# Binding a Tyrosine and Its Charged Neighbors on a Four-Helix Bundle

Picture a tyrosine standing out from a helix, its ring available for nonpolar contact and its hydroxyl for hydrogen bonds. Around it lie arginines, acidic and amide side chains, and a few greasy ones. That is our site, on a bacterial four-helix bundle protein.

Here is the target: MLLTLLFCRDYKEWEPLAKNTLGKQIIRSADSIGGNIAEGVGRGTSGDNKRFVRIARGSLYETQDWLRRAYSRHLLTSDQLDTLKPIIDELAPRLNSYLNSIK

And here is our starting minibinder, 87 residues long: NEEIKEYVEKLKKLMDEIEEVVKGDDFLEEKFEPDKHALEMGLEISKFYKDEEKIIEELKFNIDEAKELLEEAKELKKKREEEKKKQ

Structure prediction before any mutation:
């Protein structure tokens, strides 16, 4: 949520092609983290919950990769990346801990 | 780092084992595709962490997840084969 808000602030100034490719992918993958966590909580078994958390972990890795690509293409400044990257990287151990807690 | 290299190879081997288990069964391939994708992305992203201790921790976590997924895939495959025999 905070991650998507901060990205949307910076993303609006991008060229239309970058917005429709990398920008959409970053928003999609970042939103999928929370969407898959919510889906897993709504499931009736710990097995199904764990599967959705694993999907959310994949979405986190995807978001990290898309942001790396945006930076290498000069769509993000180092200051923008320094704001976003710690937020994303801190999610990894939190998701891992949550996954371990389900069983 | 030699330890990181060993963990990467172990994770790749487990991912190959999962692929071999699901290969040839469309249901299994589809069911485990998101998990395979997550492990693949985890390998790719590990190249870009600065902190070797964090790289190792994430690789170890993903190795444990891959082992669990491999056993889940084997169990489901066996179950599906047994159901086919009853038909």

Every structure we discuss is a prediction, and every outcome comes from a computed interface score rather than an experiment.

Our tyrosine is the target's Tyr61, and the binder faces it with helices 2 and 3. Each step puts two mutations into the best design so far, the incumbent, and compares the variant with it. Mutations are always in the binder.

## The edges of the site and the middle of helix 2

We begin with Lys31 to Gly and Glu72 to Leu, and the variant is a far poorer predicted binder. Lys31, in helix 2, makes a backbone hydrogen bond to the target's Arg51, despite their like charges. Glu72, in helix 3, forms a salt bridge with the target's Arg54. The variant cannot be placed reliably. Glycine may loosen the helix, and leucine cannot pair with a charge, but we cannot separate these effects.

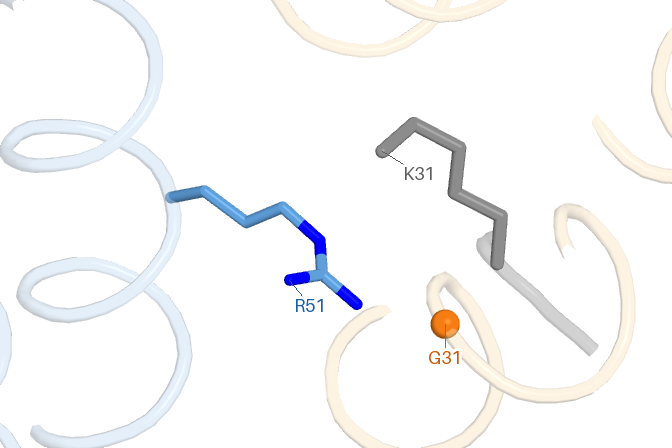
Lys31 to Gly near the target's Arg51, with the old side chain gray, the new one orange and target residues blue, as in all close-ups. Dashes in these pictures mark polar contacts in a single prediction; some don't hold up in repeat predictions, and the text doesn't count them.

Step 2, Met41 to Leu with Glu58 to Asp, ranks worse. Met41 lies against the target's Tyr61, Glu62 and Asp65, and leucine no longer reaches Asp65. Glu58, in helix 3, forms a salt bridge with the target's Arg57, hydrogen bonds to its Tyr61 and Asn96, and leans on the tyrosine. Aspartate, one carbon shorter, keeps only the hydrogen bond to Tyr61. Lost reach is a plausible cost at both positions.

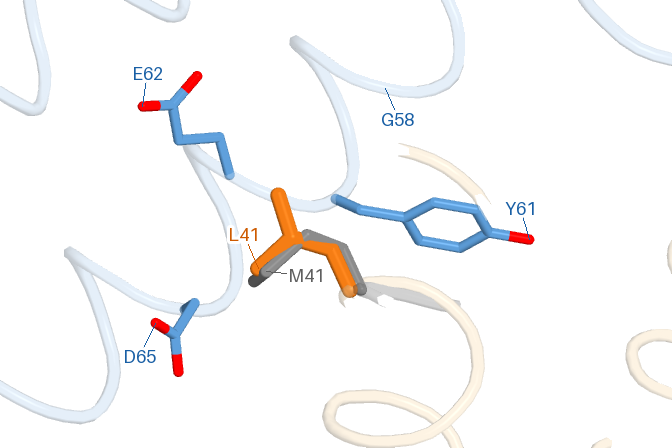
Met41 to Leu, with the target's Gly58, Tyr61, Glu62 and Asp65.

In step 3, Lys31 to Tyr and Tyr49 to Trp are together predicted to strengthen binding. Tyr31 keeps the backbone bond to the target's Arg51 and rests against that residue, replacing a repelling charge with a ring, a good partner for arginine. In the loop, Trp49 loses the old hydrogen bond to the target's Gln64 and only grazes it and Tyr61. The contacts point toward Tyr31, though neither mutation is tested alone. Both enter the incumbent.

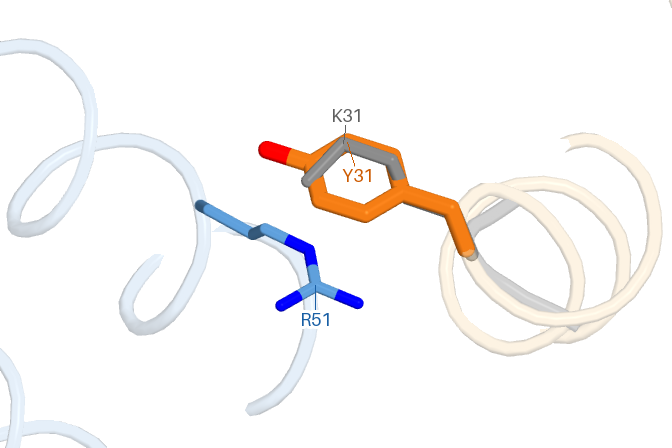
Lys31 to Tyr beside the target's Arg51.

Next come Phe48 to Gln and Glu72 to Thr, which leave the ranking about the same. In helix 2, Gln48 trades the phenyl ring's contact with the target's Arg68 for a hydrogen bond. Thr72 gives up the salt bridge to the target's Arg54 and finds no lasting partner. Both changes may be minor, or they may cancel. We keep the incumbent.

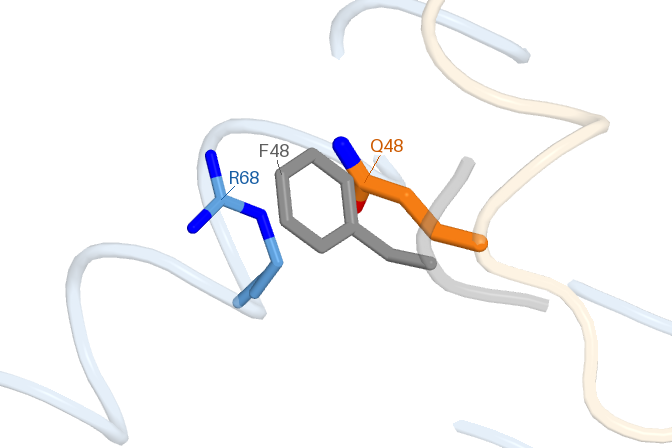
Phe48 to Gln beside the target's Arg68.

## Helix 3 and the target's arginines

The calculation strongly disfavors step 5, Glu58 to Asn with Asn62 to Gln. In the incumbent, both of these binder residues engage the target's Arg57 and Tyr61, with Asn62 hydrogen bonding to each. The variant has no dependable binding geometry. The mutations look conservative, but one removes charge and length while the other adds length, and this network may need an exact fit.

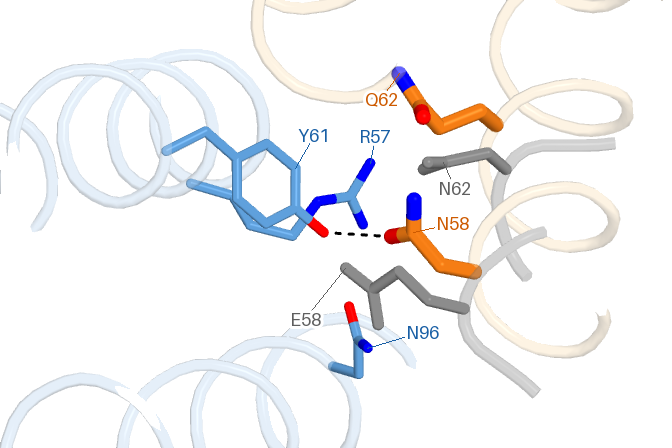
Glu58 to Asn and Asn62 to Gln, with the target's Arg57, Tyr61 and Asn96.

Step 6 pairs Glu58 to Asp with Glu72 to Tyr, and it is far inferior by the score. Asp58 still touches and hydrogen bonds to the target's Tyr61, but again misses Arg57 and Asn96. Tyr72 makes no steady contact in place of its salt bridge. Both aspartate variants fare badly, which suggests that charge without reach is insufficient at binder position 58.

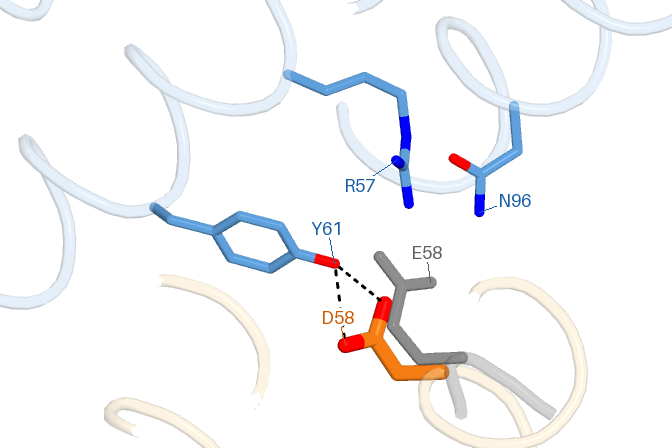
Glu58 to Asp, with the target's Arg57, Tyr61 and Asn96.

With Tyr31 to Phe and Asn62 to Tyr, step 7 ranks far worse. The model cannot settle on a complex, so we reason from the old contacts. Phenylalanine retains the ring that meets the target's Arg51, dropping only a hydroxyl. Tyrosine at 62 puts a large ring where a small amide bonds to the target's Arg57 and Tyr61, making it the likelier culprit.

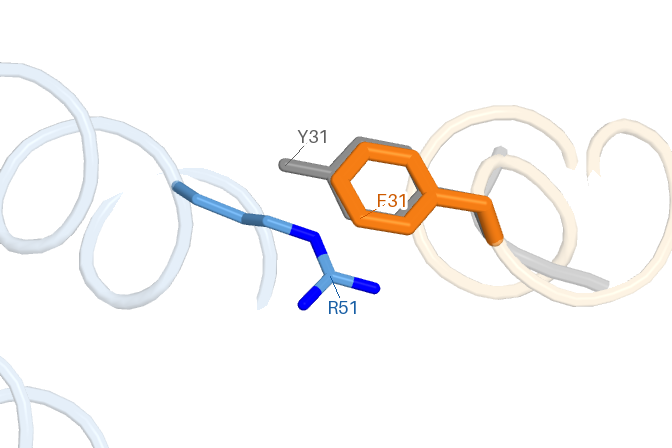
Tyr31 to Phe near the target's Arg51, with the variant laid onto the earlier design's pose.

Tyr31 to Asp and Glu58 to Tyr, our eighth step, give a much poorer predicted binder. Its placement is uncertain. Aspartate could in principle attract the target's Arg51, but it sacrifices the ring contact. Meanwhile Tyr58 cannot supply the salt bridge to the target's Arg57 and may crowd its neighbors.

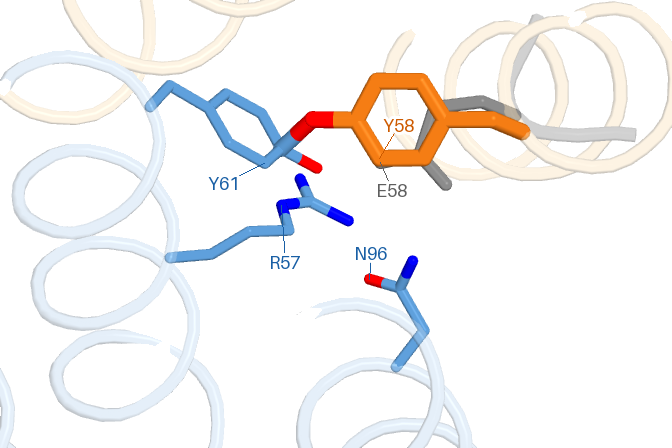
Glu58 to Tyr, with the target's Arg57, Tyr61 and Asn96.

In step 9, Glu65 to Lys and Glu72 to Leu are predicted to weaken binding greatly. Both glutamates form salt bridges with the target's Arg54, and Glu65 also touches its Leu99. No trustworthy arrangement emerges. Removing these acids while bringing a positive charge near the arginine probably turns attraction into repulsion.

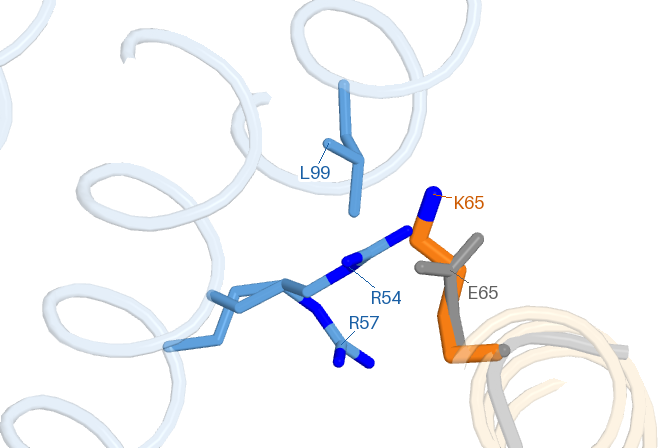
Glu65 to Lys near the target's Arg54, Arg57 and Leu99, with the variant superimposed on the earlier pose.

## Where helix 2 meets the target's Arg54, Ile55 and Tyr61

Step 10 combines Asp35 to Leu with Phe48 to Gln, and the calculation strongly favors it. Asp35 starts out in a salt bridge with the target's Arg51, but in the incumbent it only brushes Arg51 and Arg54. Leu35 settles against Arg54, plausibly using the hydrocarbon stretch that an arginine offers alongside its charge. Gln48 again hydrogen bonds to the target's Arg68, while the binder's Glu72 loses its salt bridge.

Since Gln48 brought no net gain in step 4, leucine is the likelier driver, though the partner mutation there clouds the comparison. We carry both forward.

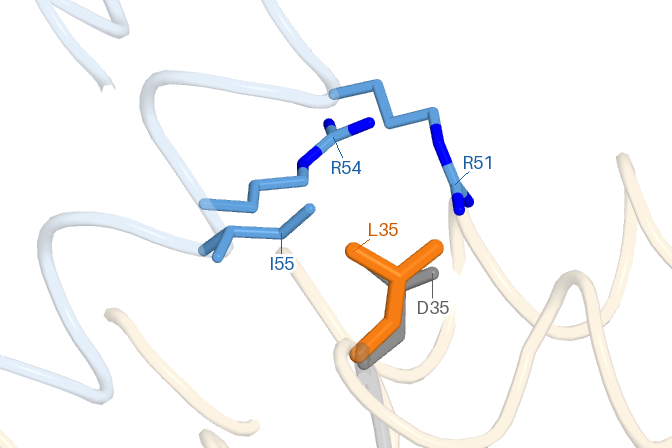
Asp35 to Leu, with the target's Arg51, Arg54 and Ile55.

Gly42 to Phe with Glu65 to Ile, step 11, scores about level with the incumbent. Phe42 lies against the target's Tyr61, which glycine scarcely reaches. Ile65 loses the salt bridge but makes nonpolar contact with the target's Arg54 and Leu99. Elsewhere, the binder's Met41 and Gln48 gain contact with the target's Asp65 and Arg68 respectively, while its Leu69 leaves Arg54. Gains and losses may balance, and neither mutation is kept.

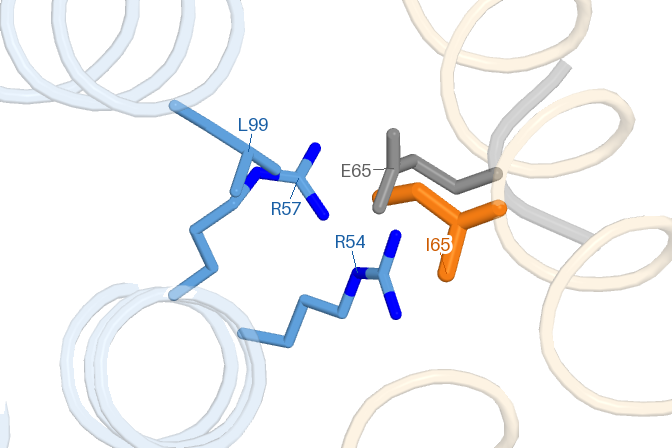
Glu65 to Ile, with the target's Arg54, Arg57 and Leu99.

Step 12 is Pro34 to Val with Gly42 to Trp, and this design ranks far below the incumbent. Pro34 normally sits against the target's Ile55, but the variant has no reliable docking position. Valine may alter the local shape of helix 2. Alternatively, tryptophan may be too large beside the target's Tyr61, although phenylalanine was accommodated there.

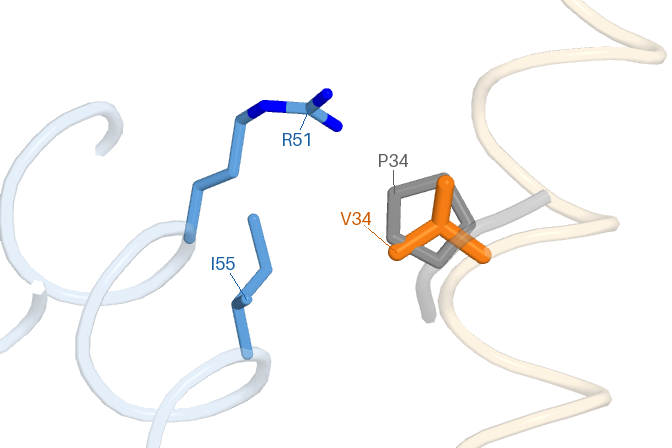
Pro34 to Val near the target's Arg51 and Ile55, with the variant overlaid on the earlier pose.

## Around the target's Tyr61 and Leu99

For step 13, Glu58 to Gln and Phe61 to Leu, predicted binding is much weaker. The binder's Phe61 spans the target's Arg57, Asn96, Leu99 and Asn100, a surface leucine would probably cover less fully. Glutamine has glutamate's length but lacks the charge for a salt bridge. With the complex unresolved, either could be responsible.

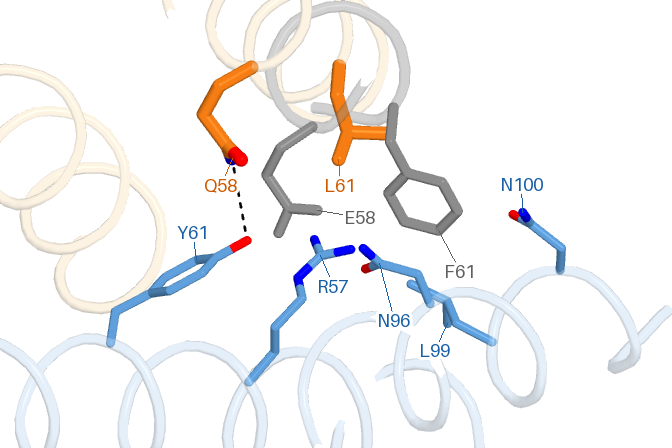
Phe61 to Leu and Glu58 to Gln, with the target's Arg57, Tyr61, Asn96, Leu99 and Asn100.

The score puts step 14, Asn62 to Val with Glu68 to Arg, far behind. Valine's side chain cannot hydrogen bond to the target's Arg57 and Tyr61. The other mutation replaces a salt bridge to the target's Arg54 with a like charge. Both are plausible reasons why no convincing complex appears.

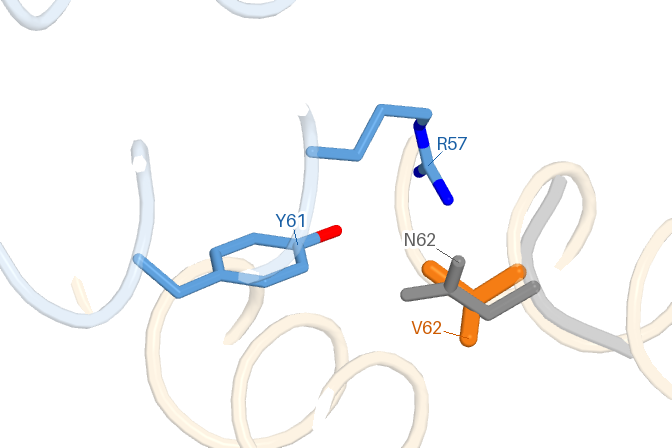
Asn62 to Val near the target's Arg57 and Tyr61, with the variant placed on the earlier pose.

Step 15, Ala38 to Ile with Glu65 to Met, is heavily disfavored. Ala38, in helix 2, lightly contacts the target's Arg54, Gly58 and Tyr61, and the variant's position is left in doubt. A nonpolar residue at binder position 65 was tolerated in step 11, so suspicion falls on Ile38, which may be too bulky where the helices approach.

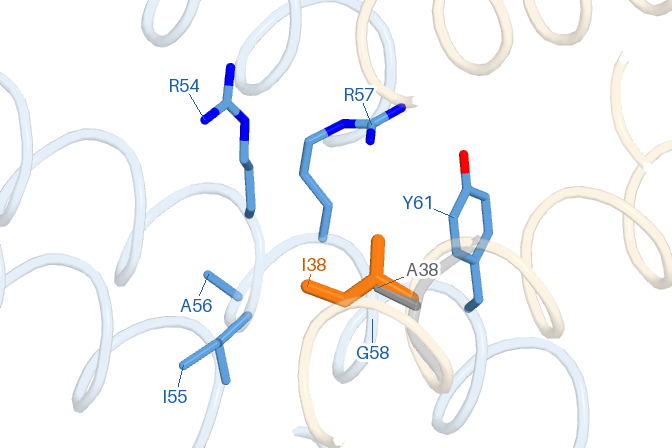
Ala38 to Ile facing the target's Arg54 through Gly58 and Tyr61, with the variant laid onto the earlier pose.

Ile45 to Val and Lys50 to Glu make step 16 a better predicted binder. Val45, in helix 2, touches the target's Tyr61, Gln64 and Asp65 just as isoleucine does. Loop position 50 has no steady partner before or after. The binder's Trp49 gains a hydrogen bond to the target's Gln64, perhaps through a small shift, but the mutated residues' own contacts do not explain the gain. Both mutations join the incumbent.

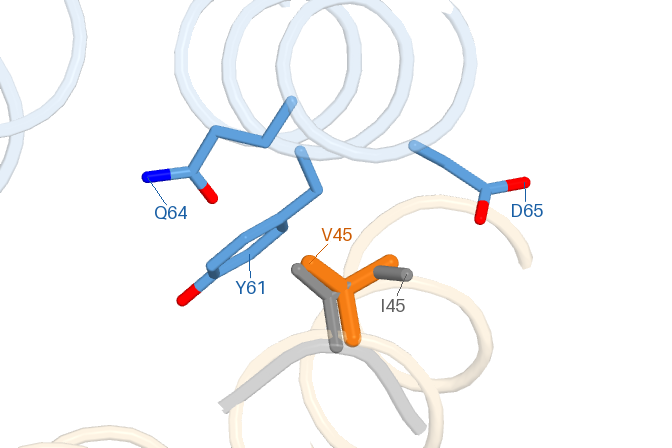
Ile45 to Val, with the target's Tyr61, Gln64 and Asp65.

In step 17, Phe61 to Val with Glu65 to Lys is far inferior by the score. The model finds no dependable fit. Valine presumably leaves much of the surface around the target's Leu99 uncovered, and lysine again brings positive charge toward its Arg54. The incumbent stands.

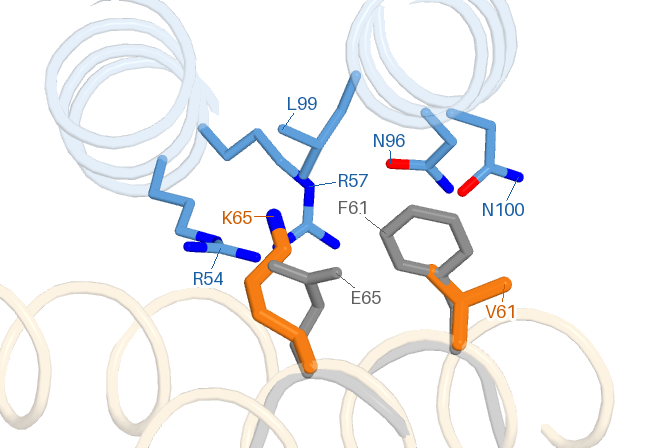
Glu65 to Lys and Phe61 to Val near the target's Arg54, Arg57, Asn96, Leu99 and Asn100, with the variant overlaid on the earlier pose.

## The whole interface

The best design comes from step 16 and carries Tyr31, Leu35, Val45, Gln48, Trp49 and Glu50. It ranks far better than the start, and its interface is predicted with confidence.

Its sequence is: NEEIKEYVEKLKKLMDEIEEVVKGDDFLEEYFEPLKHALEMGLEVSKQWEDEEKIIEELKFNIDEAKELLEEAKELKKKREEEKKKQ

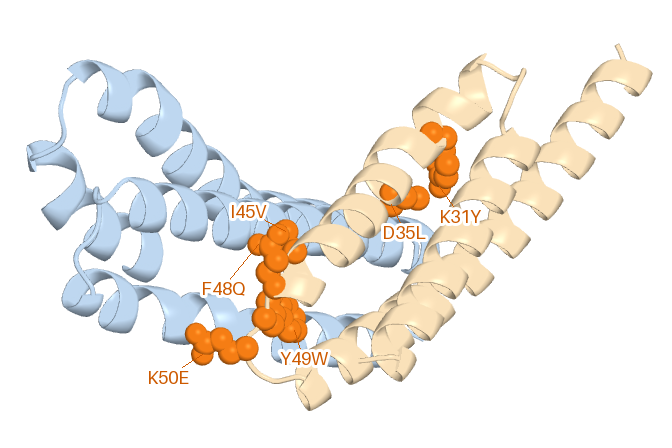
The whole final complex, with the target pale blue, the binder pale orange and side chains that differ from the start as orange spheres.

So what does this target want? Remembering that the mutations come in pairs, the predictions favor a precise center on binder helix 3. Glu58 supplies charge and reach, and Asn62 a compact amide, for the target's Arg57 and Tyr61. Phe61 supplies a broad ring beside the target's Leu99. Every variant altering one of these ranks lower.

Around the target's Arg54, they favor mixed chemistry: acids at binder positions 65 and 68, and leucines at 35 and 69. The salt bridge from Glu72 appears dispensable, and the one from Glu65 may be exchangeable for nonpolar contact.

Along helix 2 and the loop, the favored binder offers Tyr31 to the target's Arg51, Pro34 to Ile55, Met41 and Val45 to Tyr61, Trp49 to Gln64, and Gln48 to Arg68.

The predictions argue against positive charges facing the target's arginines, against shortening or neutralizing Glu58, and against replacing Asn62 or shrinking Phe61. More tentatively, they argue against extra bulk at binder position 38 or a side chain as large as tryptophan at 42.